Designing an antibody Fv against a putative alkylmercury lyase

Our target is a putative alkylmercury lyase from Spirochaetota, possibly a single domain of it.

Target sequence: MGTMNITFLYFNGCPNSEPTLENLKTALAELNFDADLSIIEVKDPQQAASLGFLGSPSILVEGRDLETGRPPAGSAFSCRIYEIEGRRTGRLPKDYIKARLQSLAQTLG

Starting Fv: VH: QVQLQQSGAELVKPGASVKLSCKASGYTLTLDYIYWVKQRPGQGLEWIGEIQKSNGDTNFNEKFKSKATLTVDKSSSTAYMQLSSLTSEDSAVYYCTRPNDDGYWGQGTLVTVSA VL: DIQMTQSPASLSVSVGETVTITCRASENISNMLAWYQQKQGKSPQLLVYAADLLEDGVPSRFSGSGSGTQYSLKINSLQSEDFGSYYCQHMGGPPYTFGGGTKLEIK

The predicted pose of the binder on its target:
């Protein structure tokens, strides 16, 4: 299993950015995944469009969005709303990230 | 959990300078922007500026560009704001906050400028 | 720079009433707006981010709404602990200016 390329995308002022990043780091450590984590600040709507940024925060695993499992379609320079277990949330819980990482690793591997 | 501990109240004379500190504690913070905010007694909030710890880059509200200097000491996780050429208009509570981490604010530092 | 116009400047209401506070941005901020509550002698606390998302632990009687340049904070069934000052702030790029504030007084 090679190193997994992960990109964390956010904008400055998003209160969910650091908590979600910490959850991602913890999830990777608990899974013992070897990952190359890139952190990208998205600074304006033009950059959001060029990066396929779906809102803050977003996590890409080998170019695939963590939530959808597919490459990003479209873009938004805004906070991102997730619906997880029937709840709307702006941050990704650790256990959700773990499950998605495991699922994507099986699909990619 | 992250906490922001600010330095204590300052009583200073007009024309002097003061340096305020804001120390982050808790887990290692990767997204390291710190904002500074002014609030005069009985008045609203004014965004002063920001500093990014990783590269020292700053942005300011133009109103404060010649008044405030922002620095950071990475080894102590402490941000500083120096206010220069103090006048009575600078008497205020000054807050630091970390916008990317649950919107936590420091407790504020009261600066009183009095002859 | 983006200016934030907040109204009303003050409001006196009874417990149980519904309150709406508004902010207008001088240009489109694409829902990049936060609302803060500040109680007397305390630091501000985040209530709403991204115009309509509640911060964890904020009572559901608070709600944010709006788009483009017009935004509102609504407090349903006002409680005695809700008095204090409220501020909007845009998050669309520096400088991140605040609205002028709304002092909410309980009759």
């Amino acid at each position: 299993m090679g190193t997994m390329n992960i990109t964390f995308l956010y904008f400055n002022g998003c209160p969910n950015s650091e908590p979600t990043l910490e959850n991602l780091k913890t999830a990777l450590a608990e899974l013992n995944f070897d990952a190359d984590l890139s952190i990208i600040e998205v600074k304006d709507p033009q950059q959001a469009a060029s990066l396929g940024f779906l809102g803050s925060p977003s996590i890409l695993v080998e170019g695939r969005d963590l939530e959808t499992g597919r490459p990003p379609a479209g873009s938004a320079f805004s906070c991102r709303i997730y619906e997880i277990e029937g709840r709307r949330t702006g941050r990704l819980p650790k256990d959700y990230i773990k499950a998605r990482l495991q699922s994507l690793a099986q699909t990619l591997g | 959990q992250v906490q922001l501990q600010q330095s204590g109240a300052e009583l200073v004379k007009p024309g002097a300078s003061v340096k305020l500190s804001c120390k982050a504690s808790g887990y290692t913070l990767t997204l390291d922007y710190i904002y500074w905010v002014k609030q005069r007694p009985g008045q609203g909030l004014e965004w002063i500026g920001e500093i990014q710890k990783s590269n020292g880059d700053t942005n300011f509200n133009e109103k404060f560009k010649s008044k405030a200097t922002l620095t950071v000491d990475k080894s102590s996780s402490t941000a500083y704001m120096q206010l220069s050429s103090l006048t009575s208009e600078d008497s205020a509570v000054y807050y630091c906050t970390r916008p990317n981490d649950d919107g936590y604010w420091g407790q504020g530092t009261l600066v009183t400028v009095s002859a | 720079d983006i200016q934030m116009t907040q109204s009303p400047a003050s409001l006196s209401v009874s417990v149980g009433e519904t309150v709406t506070i508004t902010c207008r941005a001088s240009e489109n901020i694409s829902n990049m707006l936060a609302w803060y509550q500040q109680k007397q002698g305390k630091s501000p606390q985040l209530l709403v981010y991204a115009a309509d998302l509640l911060e964890d632990g904020v009572p559901s009687r608070f709600s944010g709404s709006g788009s483009g340049t017009q935004y509102s904070l609504k407090i349903n069934s006002l409680q005695s602990e809700d008095f204090g000052s409220y501020y909007c702030q845009h998050m669309g790029g520096p400088p991140y200016t605040f609205g002028g504030g709304t002092k909410l007084e309980i009759k």

The site centres on the target's F11–P15 loop and the helix after it, flanked by E41, F77–I81 and R91. H: and L: mark the antibody's heavy and light chains, each numbered sequentially; unprefixed residues are the target's. Every structure and binding effect here is a computer prediction, not a measurement. Each variant is built on, and compared with, the incumbent, our best design so far.

1. We begin with H:Y35T and L:M91F. H:Y35 grazes N12 and G13, while L:M91 rests against G13. Predicted affinity rises, making this the incumbent. The threonine has no lasting contact, and the phenylalanine stays on G13. A flat ring may suit the exposed glycine backbone, though either substitution could be responsible.

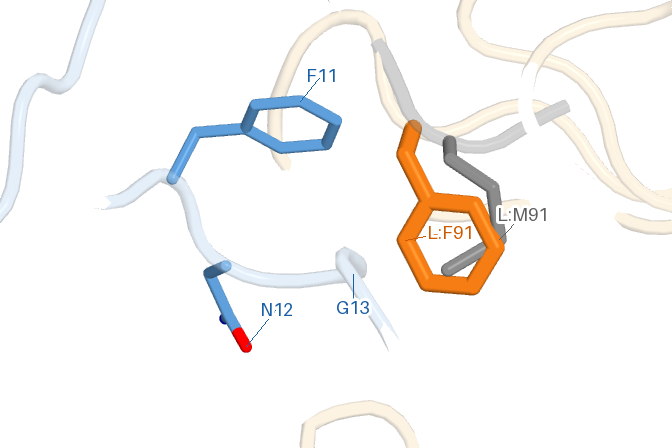
L:M91F beside F11, N12 and G13, with the old side chain gray, the new one orange and target residues blue. Dashes in these pictures mark polar contacts in a single prediction; the text counts only contacts that most of the models share.

2. Next come H:L29S and L:S30N, where the old residues only brush E18 and F77–S78, respectively. Predicted affinity rises, and both are kept. The serine hydrogen-bonds to E18 and the asparagine to the F77 backbone, so turning marginal contacts into polar ones probably helps.

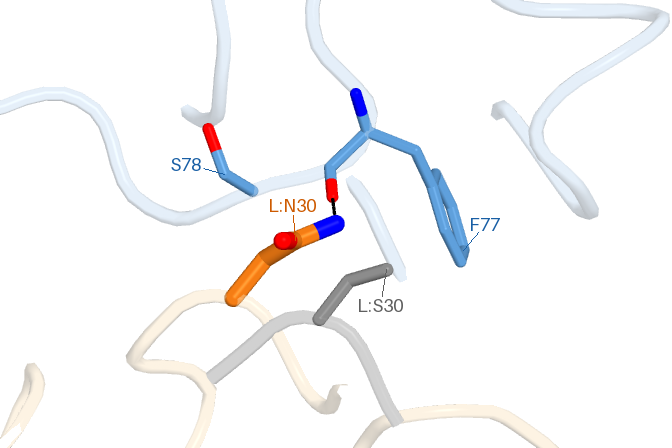
L:S30N with F77 and S78.

3. Now take H:E50D and L:M32I. H:E50 hydrogen-bonds to N12, and L:M32 lies across F11, F77, S78 and C79. Here predicted affinity falls. The aspartate scarcely reaches N12, and the isoleucine retains only F11 and F77. Lost reach is a plausible cause.

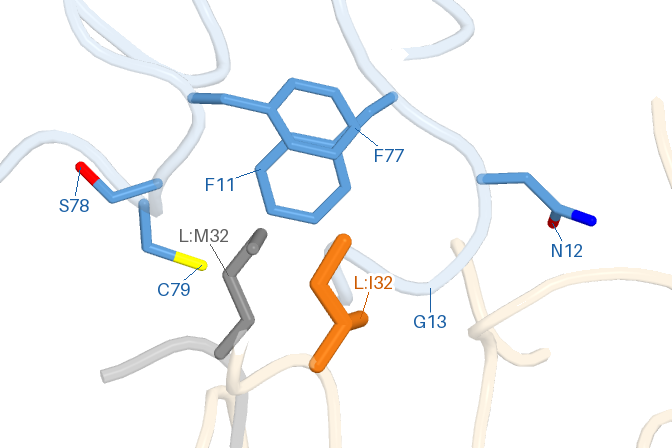
L:M32I with F11 and F77–C79.

4. H:D101F and L:Y96F replace an aspartate lying against E18 and a tyrosine hydrogen-bonded to N12. The result is a fall in predicted affinity. H:F101 adds P19, but L:F96 lacks the bonding hydroxyl, and H:T30 loses its hold on the helix. Those losses may outweigh the gain.

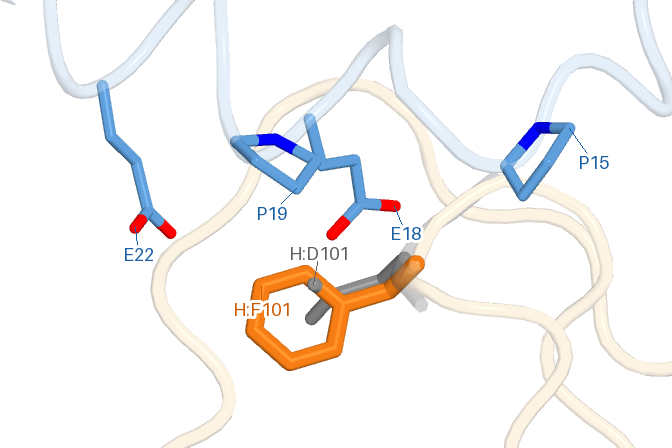
H:D101F near E18 and P19.

5. We try H:Y33Q with H:D101G. H:Y33 packs against N12 and E41 and hydrogen-bonds to E41; H:D101 meets E18. Predicted affinity falls sharply. Glutamine preserves the hydrogen bond without the packing, glycine offers little contact, and H:T30 again lets go. Missing ring surface and a looser CDR-H3 could both contribute.

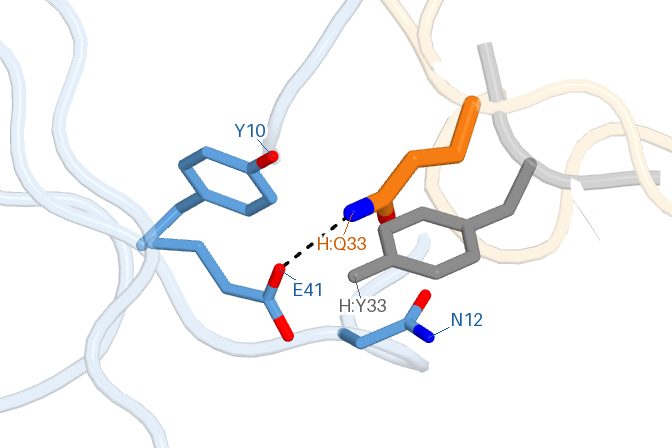
H:Y33Q with Y10, N12 and E41.

6. H:L31I stands alone. The leucine touches Y10, S17, E18 and L21, and its backbone bonds to E18. Predicted affinity rises, and we have a new incumbent. Isoleucine keeps all this except the packing against E18, while H:S29 loses its hydrogen bond. Perhaps the shorter-reaching side chain sits more comfortably beside that charged residue.

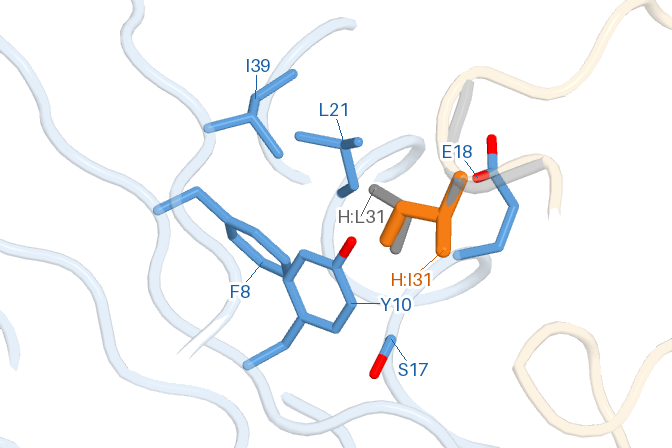
H:L31I among Y10, S17, E18 and L21.

7. Consider H:T30Y and H:N100I. H:T30 bonds to E18 and K25 and touches L21 and I39; H:N100 hydrogen-bonds to N12 and the backbones of G13, C14 and E18. Predicted affinity falls steeply, and the complex cannot be placed reliably. Isoleucine cannot supply asparagine's side-chain hydrogen bonds, and tyrosine may crowd the helix, but both explanations are conjecture.

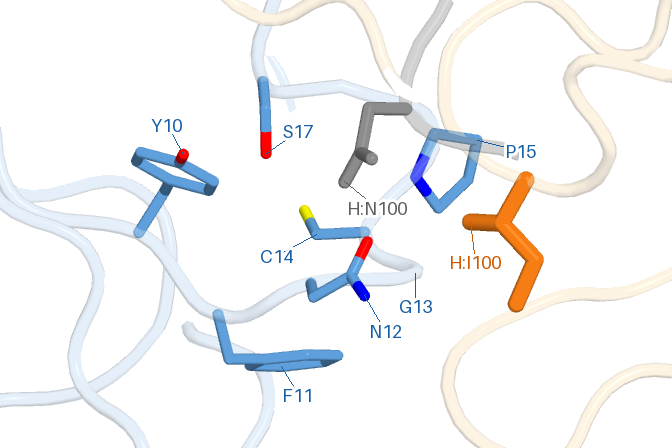
H:N100I, overlaid on the earlier design's pose, with Y10–P15 and S17.

8. H:I31L and L:F91M restore two starting residues. H:I31 contacts Y10, S17 and L21, and L:F91 now covers F11 as well as G13. With this pair, predicted affinity falls. Leucine returns to E18, and methionine gives up F11. Variant 6 suggests the leucine accounts for at least part of the drop.

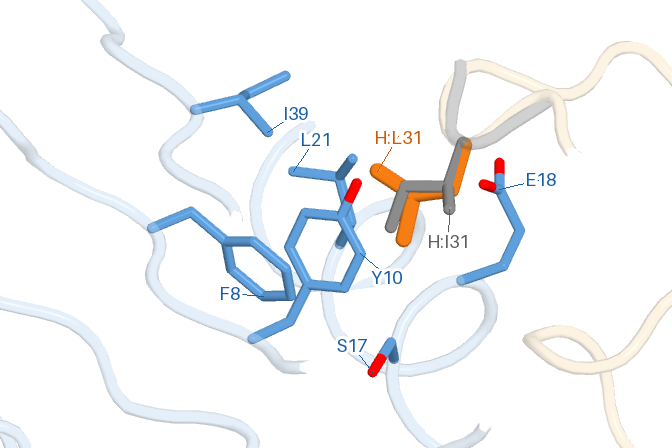
H:I31L among Y10, S17, E18 and L21.

9. In H:Y27I with L:Y96L, the first tyrosine skims E18 and the second bonds to N12. Predicted affinity falls. H:I27 makes no stable contact, and L:L96 only grazes N12. As in variant 4, the missing hydroxyl at L:96 is a likely cost.

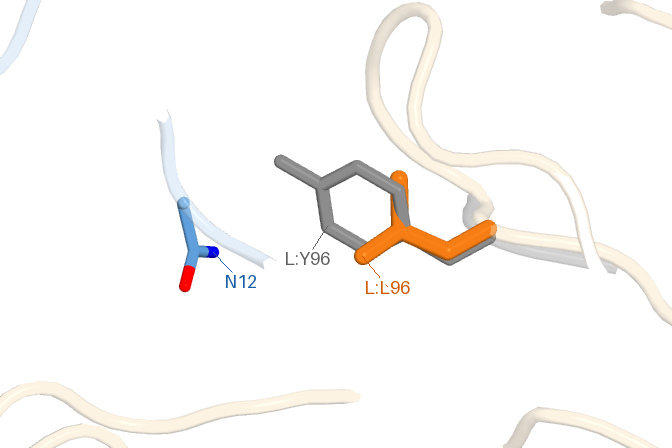
L:Y96L beside N12.

10. We turn to L:D52E and L:G92Y. L:D52 forms a salt bridge with R88, and L:G92 hardly meets F77. Predicted affinity rises, so both join the incumbent. Glutamate keeps the bridge and reaches I81, while tyrosine lies against P45 and F77. Added nonpolar contact probably helps, though we cannot divide the credit.

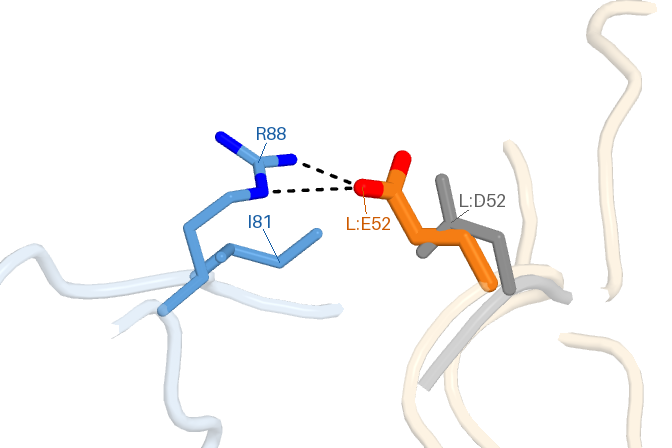
L:D52E with I81 and R88.

11. H:I31A and H:E50D shorten the residue on Y10, S17 and L21 and an acid bonded to N12. Predicted affinity holds about level, and the incumbent stays. Alanine touches only Y10, but H:S29 regains its E18 bond, and this time aspartate bonds to N12. Bulk at H:31 seems dispensable, and L:M32I becomes the likelier cause of variant 3's decline.

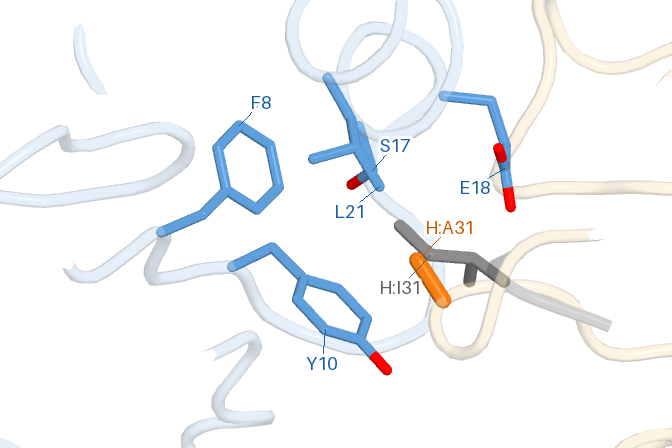
H:I31A with Y10, S17 and L21.

12. With H:Y27R and H:T30N, we alter a tyrosine skimming E18 and a threonine engaging E18, L21 and K25. There is little change in predicted affinity, and neither is kept. Both new residues only brush the target. The contacts do not explain why losing the threonine's bonds seems to cost so little.

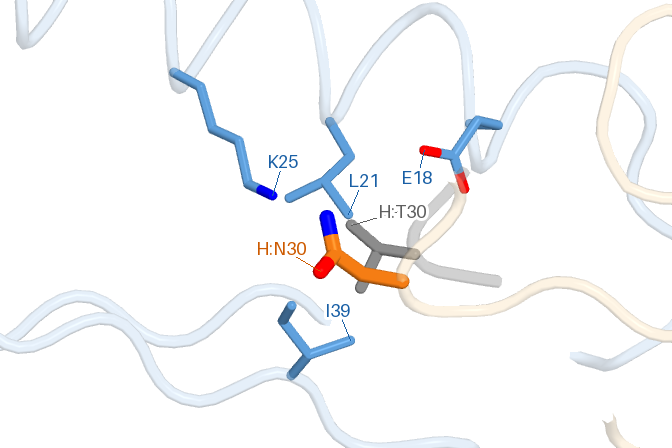
H:T30N near E18, L21, K25 and I39.

13. H:D101W and L:Y92Q replace the aspartate against E18 and the tyrosine on P45 and F77. A large fall in predicted affinity follows. Tryptophan adds P19, glutamine loses P45, and packing disappears between H:N100 and N12 and between L:F91 and F11. The bulky indole may displace its neighbours, compounding the loss of the tyrosine.

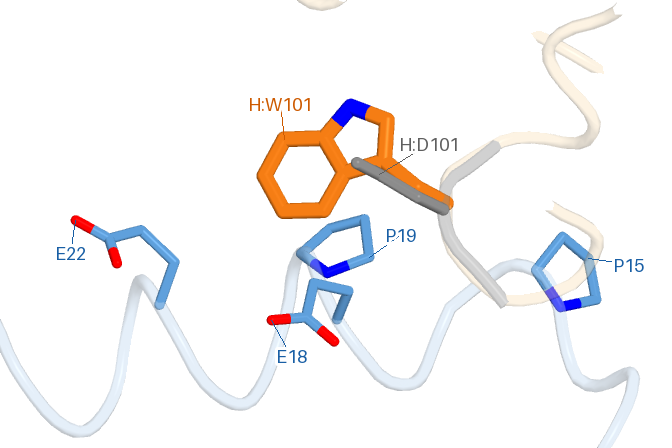
H:D101W near E18 and P19.

14. Now we pair H:I31M with L:L53T. H:I31 sits on Y10, S17 and L21, and L:L53 spans I81, R88 and T89. Predicted affinity falls. Methionine extends to F8 and E18, while threonine retains only I81. Crowding at E18, as with leucine, or thinner light-chain packing could explain it.

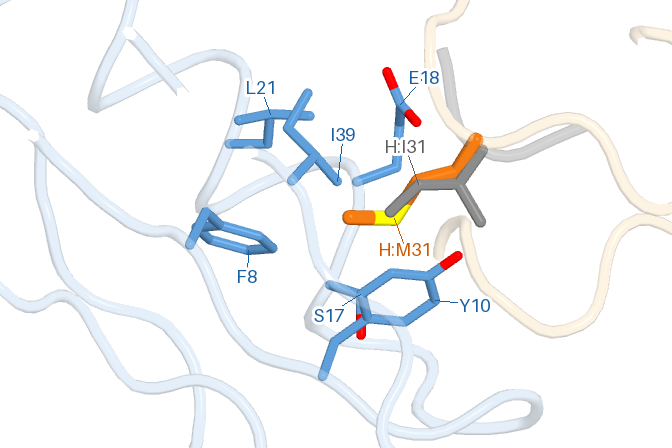
H:I31M among F8, Y10, S17, E18 and L21.

15. L:M32G and L:F91L change the residues covering F11 and F77–C79, and F11 and G13, respectively. For this variant, predicted affinity falls. Both replacements make only glancing contact, and L:N30 and L:Y92 lose their links to the F77 backbone and P45. These neighbours appear to work as one surface.

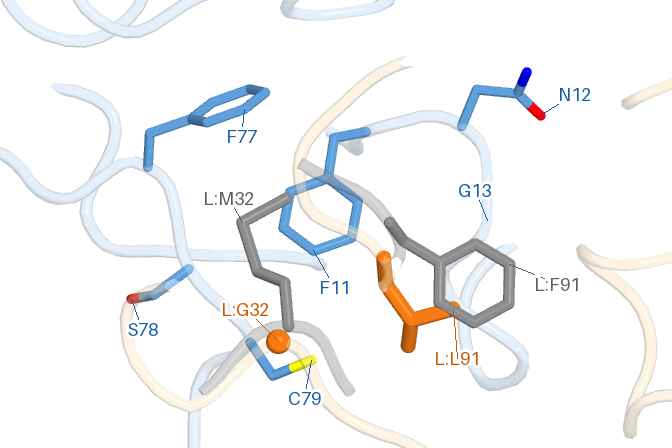
L:M32G and L:F91L with F11–G13 and F77–C79.

The best design overall is variant 10, with predicted affinity far above the start and a confidently modelled interface. It carries H:L29S, H:L31I, H:Y35T, L:S30N, L:D52E, L:M91F and L:G92Y.

Final Fv: VH: QVQLQQSGAELVKPGASVKLSCKASGYTSTIDYITWVKQRPGQGLEWIGEIQKSNGDTNFNEKFKSKATLTVDKSSSTAYMQLSSLTSEDSAVYYCTRPNDDGYWGQGTLVTVSA VL: DIQMTQSPASLSVSVGETVTITCRASENINNMLAWYQQKQGKSPQLLVYAAELLEDGVPSRFSGSGSGTQYSLKINSLQSEDFGSYYCQHFYGPPYTFGGGTKLEIK

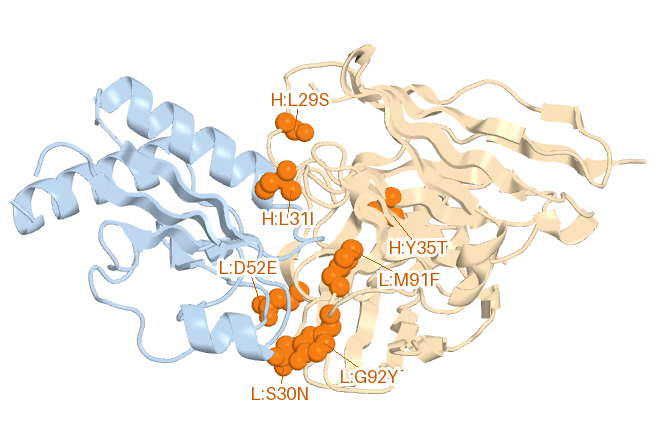
The final complex, with the target pale blue, the antibody pale orange and side chains that differ from the start as orange spheres.

So what does this target want? Remembering that most substitutions came in pairs, the predictions favor a polar centre around N12: asparagine at H:100, tyrosines at H:33 and L:96, and an acid at H:50. Beside it, they favor broad packing over F11, G13, P45 and F77–C79, from methionine at L:32 and aromatic rings at L:91 and L:92.

At the edges, they favor small polar residues at H:29 and L:30, isoleucine at H:31, leucine at L:53, and acids at L:52 and H:102 facing R88 and R91. They argue against leucine or methionine at H:31, removing the L:96 hydroxyl, and trimming the light chain's packing residues. They also favor leaving H:D101 alone: although it sits against another acid, E18, every variant that replaces it with a ring or glycine has lower predicted affinity.